The site on this bacterial dihydrofolate reductase posed a mixed chemical problem: a binder had to cover nonpolar leucine and proline surfaces while accommodating the lysines, arginine and exposed backbone among them. All structures and outcomes here were computed, and none came from an assay.

Target sequence: MKAIVCADINWGIGKGTGMLFHIPADLKFFKEKTMGSTVIMGRTTFLSLPGQKALPGRKNIVLTRDENWSVENVTVCHGIDGLADIIENGENVFLMGGEAVYNELIDSCDEAYVTRVNADGKAEKFFPDLDRRAGWKLVERSAAQESNGYVFTFDRYVKK

Starting nanobody: QVQLQESGGGLVQAGGSLRLSCAASGNTDLLYLMGWYRQAPGKEREFVAGITIVDDIYYADSVKGRFTISRDNAKNTVYLQMNSLKPEDTAVYYCAVRESYTYGGAAKLLYWGQGTQVTVSS

Structure prediction before any mutation:
Amino acid sequence: MKAIVCADINWGIGKGTGMLFHIPADLKFFKEKTMGSTVIMGRTTFLSLPGQKALPGRKNIVLTRDENWSVENVTVCHGIDGLADIIENGENVFLMGGEAVYNELIDSCDEAYVTRVNADGKAEKFFPDLDRRAGWKLVERSAAQESNGYVFTFDRYVKK
Amino acid sequence: QVQLQESGGGLVQAGGSLRLSCAASGNTDLLYLMGWYRQAPGKEREFVAGITIVDDIYYADSVKGRFTISRDNAKNTVYLQMNSLKPEDTAVYYCAVRESYTYGGAAKLLYWGQGTQVTVSS
Repeated sequence: MKAIVCADINWGIGKGTGMLFHIPADLKFFKEKTMGSTVIMGRTTFLSLPGQKALPGRKNIVLTRDENWSVENVTVCHGIDGLADIIENGENVFLMGGEAVYNELIDSCDEAYVTRVNADGKAEKFFPDLDRRAGWKLVERSAAQESNGYVFTFDRYVKK
Repeated sequence: QVQLQESGGGLVQAGGSLRLSCAASGNTDLLYLMGWYRQAPGKEREFVAGITIVDDIYYADSVKGRFTISRDNAKNTVYLQMNSLKPEDTAVYYCAVRESYTYGGAAKLLYWGQGTQVTVSS
């Protein structure tokens, strides 16, 4: 399983009810990486999608403890035990957040695509610090890029 | 601040077509999603269609195959082509825009137009 995330210099991903960053190049990267694949997210992240509808062209899995929650065209899982079969039967599986889902499942990932934004977004929600997490190593970093006034890199981490 | 100008509503017979337009102005550099919601009398506002800045397209099940959303980036304008209209499509149609698309837990922000009436007679 692969994580995909946009994080600031402090591994921040969100603040209150507002977005941390708007980076069109990162949205394009996210689409290109995840199109035709399986995506796993928390219920709060799903409800932030346009019209509360599944991401098009991707198999959507929502991890929630709410046993009565269902949505058309969405696979609902109530625990990590239900994910093992999905991961084994799928070629590409991406974990797309939020904070609680990243924290619960990061150790089930073997790879992470991290868009690192060279800014302090003063976040209240965080992705695990892979530079300090045992077993994780930065293996690729793109040239610095700019979009919408933000400087960032596309980083790839692997779990060894 | 984003301002939205809707147009294209009106009266049409069942089976007919209408094309709605919504032009966005103001601070439009931050728009992720442009789309349409509708509200029939006595009902809650419901999602109809949306298109993101990366051309992900979303439709409500009730309109899929009959409605087509598109955008013109140069004009910051979104269009809704409504074909094979039915009396149950009668509603006020609202243009809506959102500043953020998140895959990490950020909140939703929506700006609304004033609405345009669509009436489909049987």

Numbering ran sequentially along each chain, not by an antibody scheme. At the start, the binder's CDR2 set V54 against target L27, K28 and K31, while its D56 formed salt bridges with target K31 and R58. Its CDR1 lay near target H22, and Y103 of its CDR3 reached in among target I4, D26, F30 and M96. Each round applied substitutions to the best design so far, called the template.

Round 1 tried Y58→F in CDR2, and the predicted verdict was an improved binder. The tyrosine had rested against target P50, K53 and P56, and phenylalanine kept these and added L55. Losing the hydroxyl probably suited this largely nonpolar patch, although CDR3 also gained backbone hydrogen bonds to target T17 and S48. F58 was carried forward.

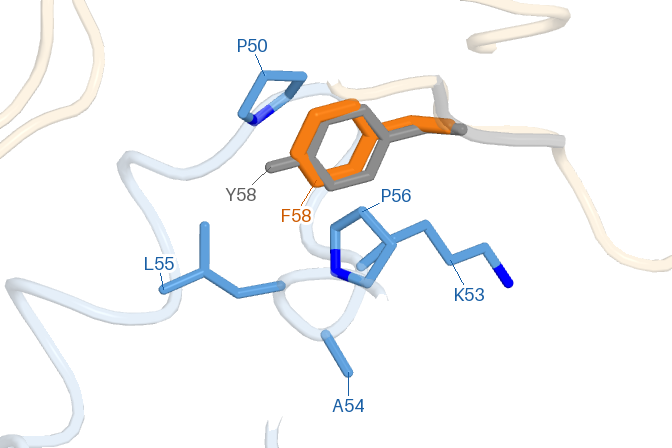
Y58→F beside target P50, K53, L55 and P56, with the old side chain gray, the new one orange and target residues blue. In every panel, a dashed line is a polar contact in that particular model; some don't hold up in repeat predictions, and the text doesn't count them.

Round 2, Y32→F in CDR1, amounted to a downgrade in predicted binding. The template's tyrosine lay against target H22 and P24, whereas phenylalanine met I23, P24 and L27. The hydroxyl may have favored the more polar position beside the histidine.

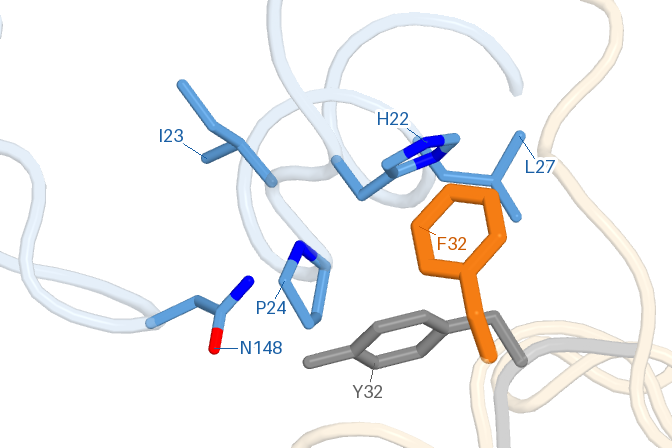
Y32→F with target H22, I23, P24 and L27.

In round 3, Y32→R/G104→D was expected to weaken the complex greatly. Binder Y32 had contacted target H22 and P24, and G104 in CDR3 had grazed target T45, M96 and G98. The variant could not be placed reliably. Either new charge might have been costly to bury, but their effects were not separated.

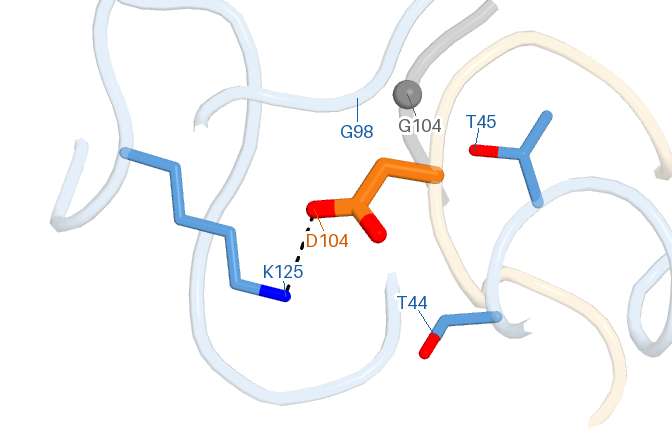
G104→D with target T44, T45, G98 and K125.

For round 4's A107→S in CDR3, predicted affinity stayed about level with the template's. Alanine had only brushed target S48, and serine found no lasting partner. Some contacts elsewhere lapsed, including the hydrogen bond from binder R98 to the target S48 backbone, without evident cost. The template was kept.

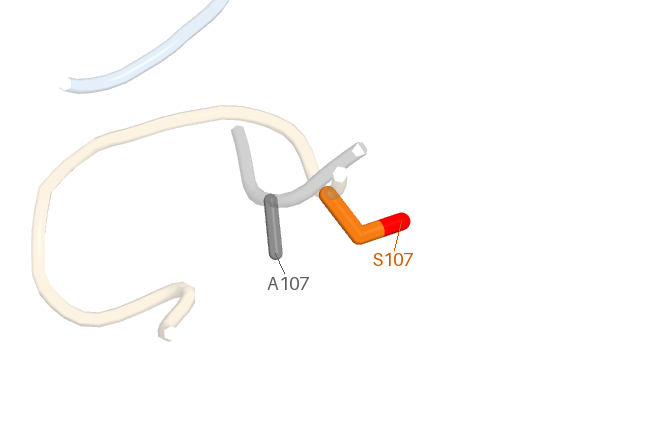
A107→S, with no target residue near enough to be drawn.

Round 5 entered E99→G/A106→P, both in CDR3, and the computed verdict was an equivalent binder. Glycine kept only a trace of the glutamate's contact with target H22. Proline, which has no amide hydrogen, lost the alanine's backbone hydrogen bond with target T17. Neither interaction seemed essential, and the pair was not adopted.

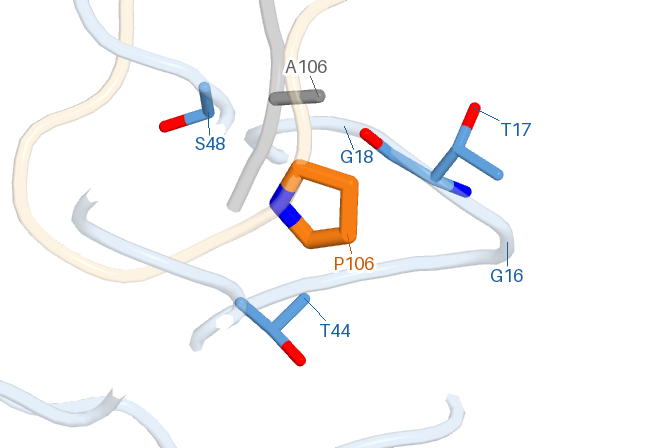
A106→P with target G16, T17, G18 and S48.

Round 6, F58→G, was a large downgrade to modelled binding. The ring had covered target P50, K53, L55 and P56, and without it no dependable pose emerged. Glycine presumably left that patch bare and may also have loosened CDR2.

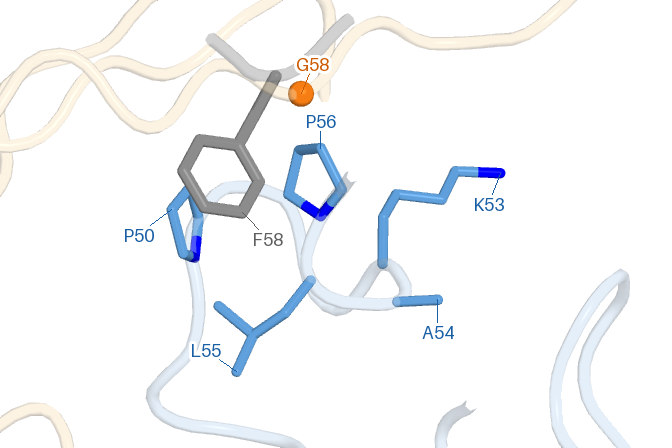
F58→G with target P50, K53, L55 and P56.

In round 7, F58→I/A106→T was expected to leave the complex far weaker. The template had its ring on the patch around target P50 and P56, and its A106 backbone bonded to target T17; the variant had no credible placement. A branched aliphatic group may have been a poor replacement for a flat ring, though the threonine could have shared the blame.

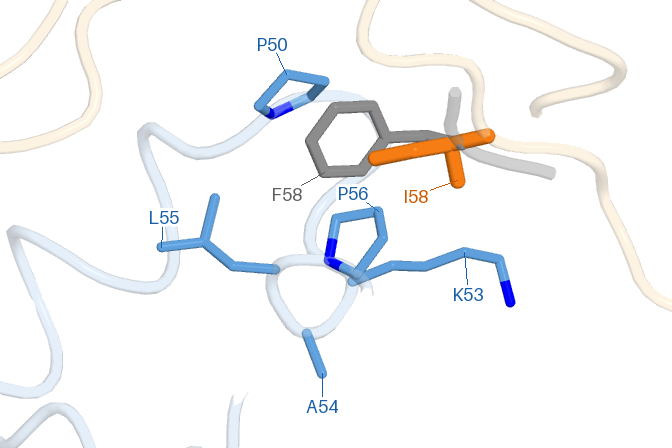
F58→I with target P50, K53, L55 and P56.

For V54→W/Y59→V in CDR2, round 8, predicted affinity fell steeply. Binder V54 had nestled among target L27, K28 and K31, with a backbone hydrogen bond to K31, while Y59 had hardly reached target K53. No trustworthy complex resulted. Tryptophan was plausibly too bulky against this helix, but it was not tested alone.

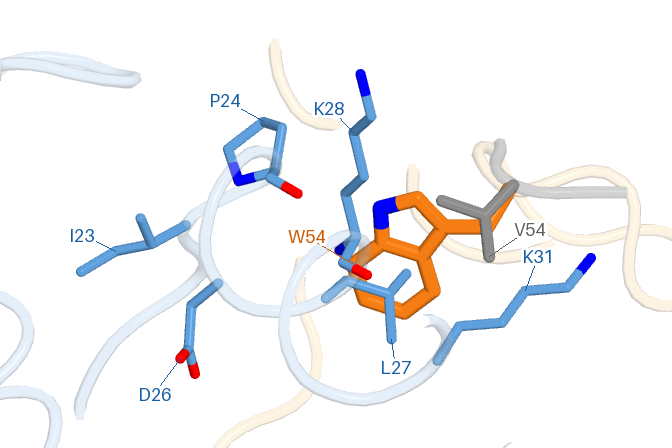
V54→W laid onto the earlier design's pose, with target P24, L27, K28 and K31.

Round 9 brought S100→K/G104→P to CDR3, and the predicted verdict was a severely impaired binder. Serine had sat against target H22, and glycine had skimmed target T45, M96 and G98. The variant's position was too uncertain to assign contacts. A long cationic side chain or a proline-constrained backbone could each have disrupted the loop's fit.

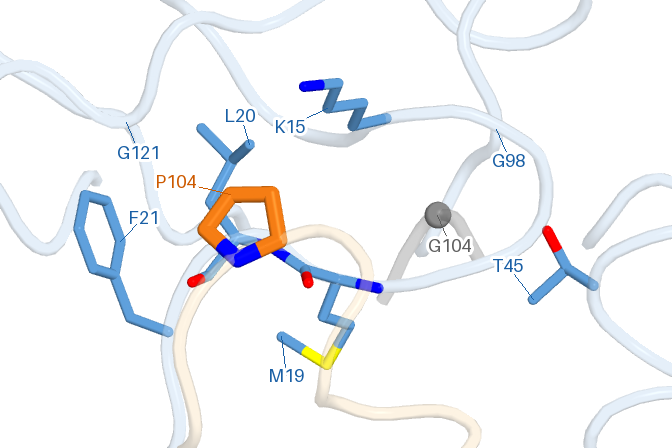
G104→P laid onto the earlier design's pose, with target M19, L20, F21, T45 and G98.

Round 10, L31→I/G104→N, counted as an upgrade to predicted binding. In CDR1, isoleucine lightly touched target H22 where leucine had had no steady partner, and in CDR3 asparagine stayed at the margins of target T45 and G98. Binder L30 regained target H22, while binder Y32 lost H22 and P24. These contacts did not clearly explain the gain, and both substitutions joined the template.

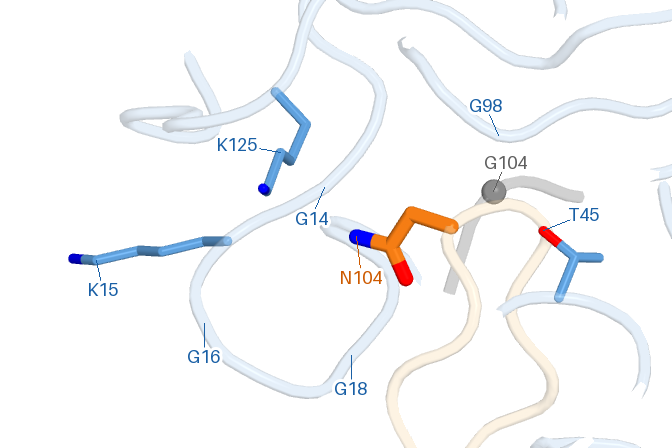
G104→N with target K15, G16, T45 and G98.

In round 11, L30→S/Y101→S was expected to strengthen the complex. Binder position 30 in CDR1 kept its contact with target H22. In CDR3, Y101 had leaned on target L27 and F30; in a shifted pose, S101 instead hydrogen-bonded to the backbone of target M19 and L20 and touched F21. Neighboring S100 gained a backbone pairing with target M19 and a hydrogen bond to H22. A smaller polar residue probably let the two loops approach, though neither substitution was isolated. Both were carried forward.

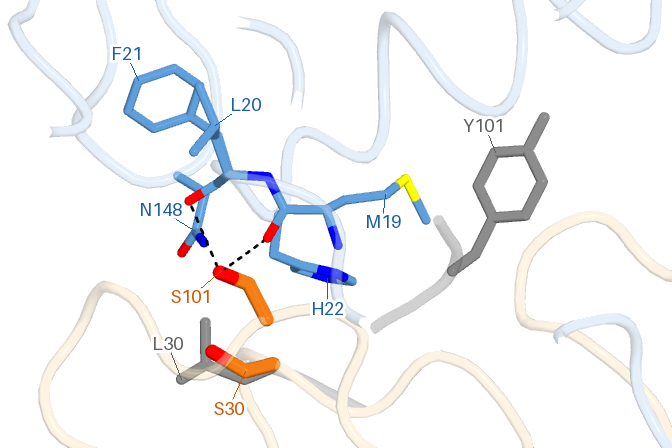
L30→S/Y101→S, with the old binder laid onto the new pose beside target M19, L20, F21 and H22.

For round 12's I57→T/A107→S, computed affinity fell. Binder position 57 in CDR2 remained in marginal contact with target P56, and S107 just reached target T17, where alanine had made no stable contact. The pose moved, and binder S100 and S101 lost their hydrogen bonds to the target M19 backbone, which may have accounted for the decline.

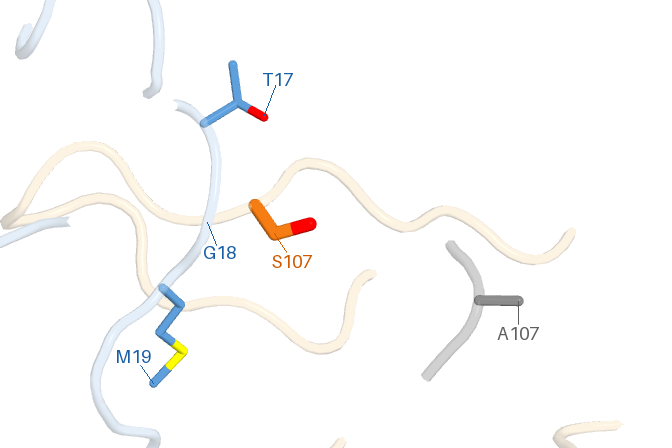
A107→S, with the old binder laid onto the new pose beside target T17, G18 and M19.

Round 13 tried V54→A alone, and the modelled verdict was a much poorer binder. Valine had fitted against target L27, K28 and K31, whereas alanine yielded no convincing pose. Since alanine could in principle make the same backbone hydrogen bond, the likelier cause was lost nonpolar bulk against the helix.

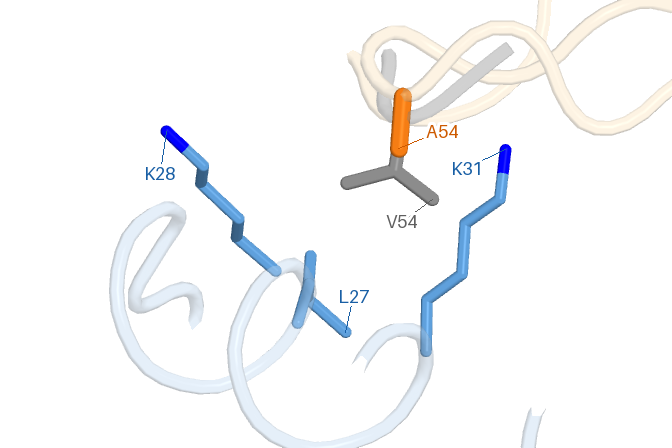
V54→A laid onto the earlier design's pose, with target L27, K28 and K31.

Round 14, L33→A in CDR1, was roughly neutral for predicted binding. Alanine largely gave up the leucine's contact with target P50, but the pose shifted and binder Y32 moved onto that proline, perhaps compensating. Binder S100 lost its bonds to target M19 and H22, while S101 gained packing against M19. The template stayed unchanged.

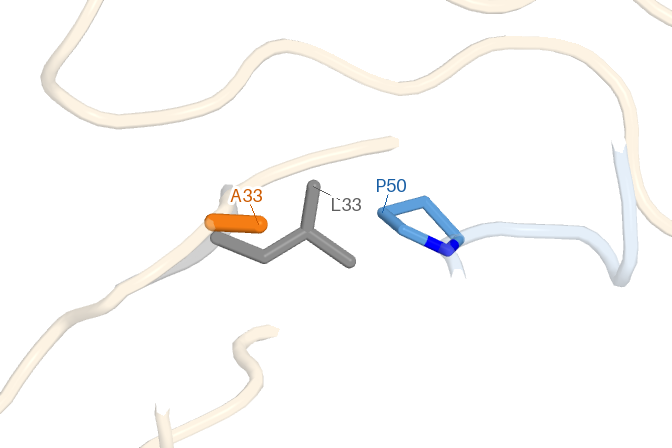
L33→A with target P50.

In round 15, L33→A/G105→S was expected to leave the complex about as strong as before. Binder Y32 again covered target P50 as position 33 withdrew. In CDR3, serine grazed target G18 and S48, where glycine had had no consistent partner. The shifted pose cost binder S100 its hydrogen bonds but brought Y103 against target V5 and F30, apparently an even trade. Neither substitution was kept.

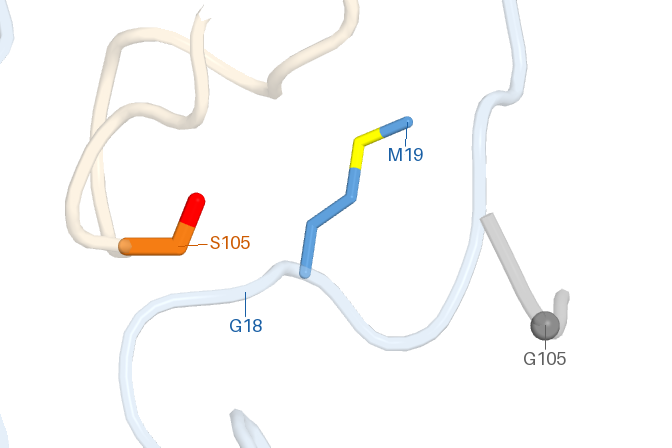
G105→S, with the old binder laid onto the new pose beside target G18 and M19.

For I31→M/L33→A in round 16, predicted affinity held about level. Methionine, like isoleucine, only brushed target H22, and binder Y32 once more took over target P50 from the shortened side chain. The pose shifted, breaking the salt bridge from binder D61 to target K53 and the backbone pairing of binder S100 with target M19, with little apparent penalty. The template was retained.

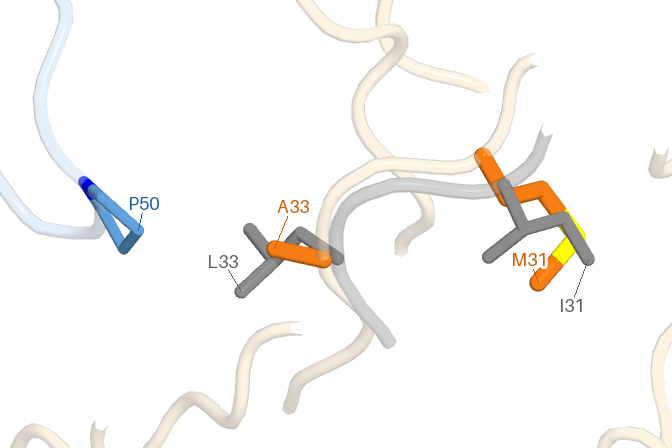
I31→M/L33→A with target P50.

The best design overall came from round 11. It carried L30→S/L31→I/Y58→F/Y101→S/G104→N, had a confidently modelled interface, and was predicted to bind far better than the starting nanobody.

Final sequence: QVQLQESGGGLVQAGGSLRLSCAASGNTDSIYLMGWYRQAPGKEREFVAGITIVDDIFYADSVKGRFTISRDNAKNTVYLQMNSLKPEDTAVYYCAVRESSTYNGAAKLLYWGQGTQVTVSS

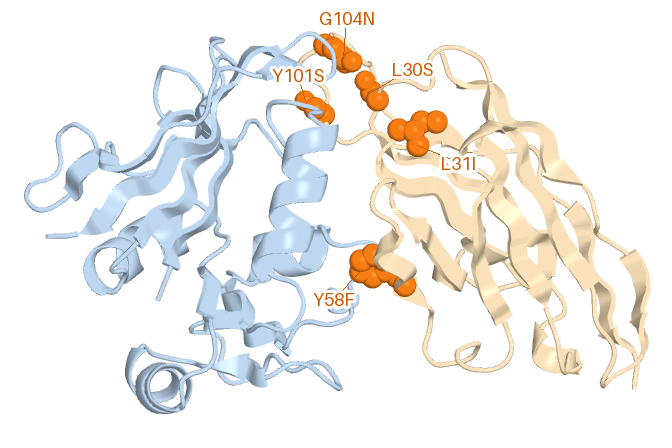
The whole final complex, with the target pale blue, the binder pale orange and side chains that differ from the start as orange spheres.

The predictions favored a closely fitted CDR2. Binder position 58 did best with phenylalanine over target P50, K53, L55 and P56, and position 54 with valine against the helix bearing target L27, K28 and K31. Between them, binder D56 supplied an acid for target K31 and R58, although it was never varied. In CDR3, they favored small polar residues at 100 and 101, hydrogen-bonded to the target loop from M19 to H22, and asparagine at 104. The support for S101 was shared with S30, and that for N104 with I31. Tyrosine was preferred to phenylalanine at binder position 32, while position 33 tolerated alanine.

The clearest things to avoid were shrinking binder V54 and stripping the side chain from F58. Tryptophan at 54, isoleucine at 58, arginine at 32, lysine at 100, and aspartate or proline at 104 all accompanied large predicted losses, though only in paired substitutions. Overall, the models favored nonpolar side chains sized to the target's helix and proline patch, with small hydrogen-bonding groups facing its exposed loop backbone.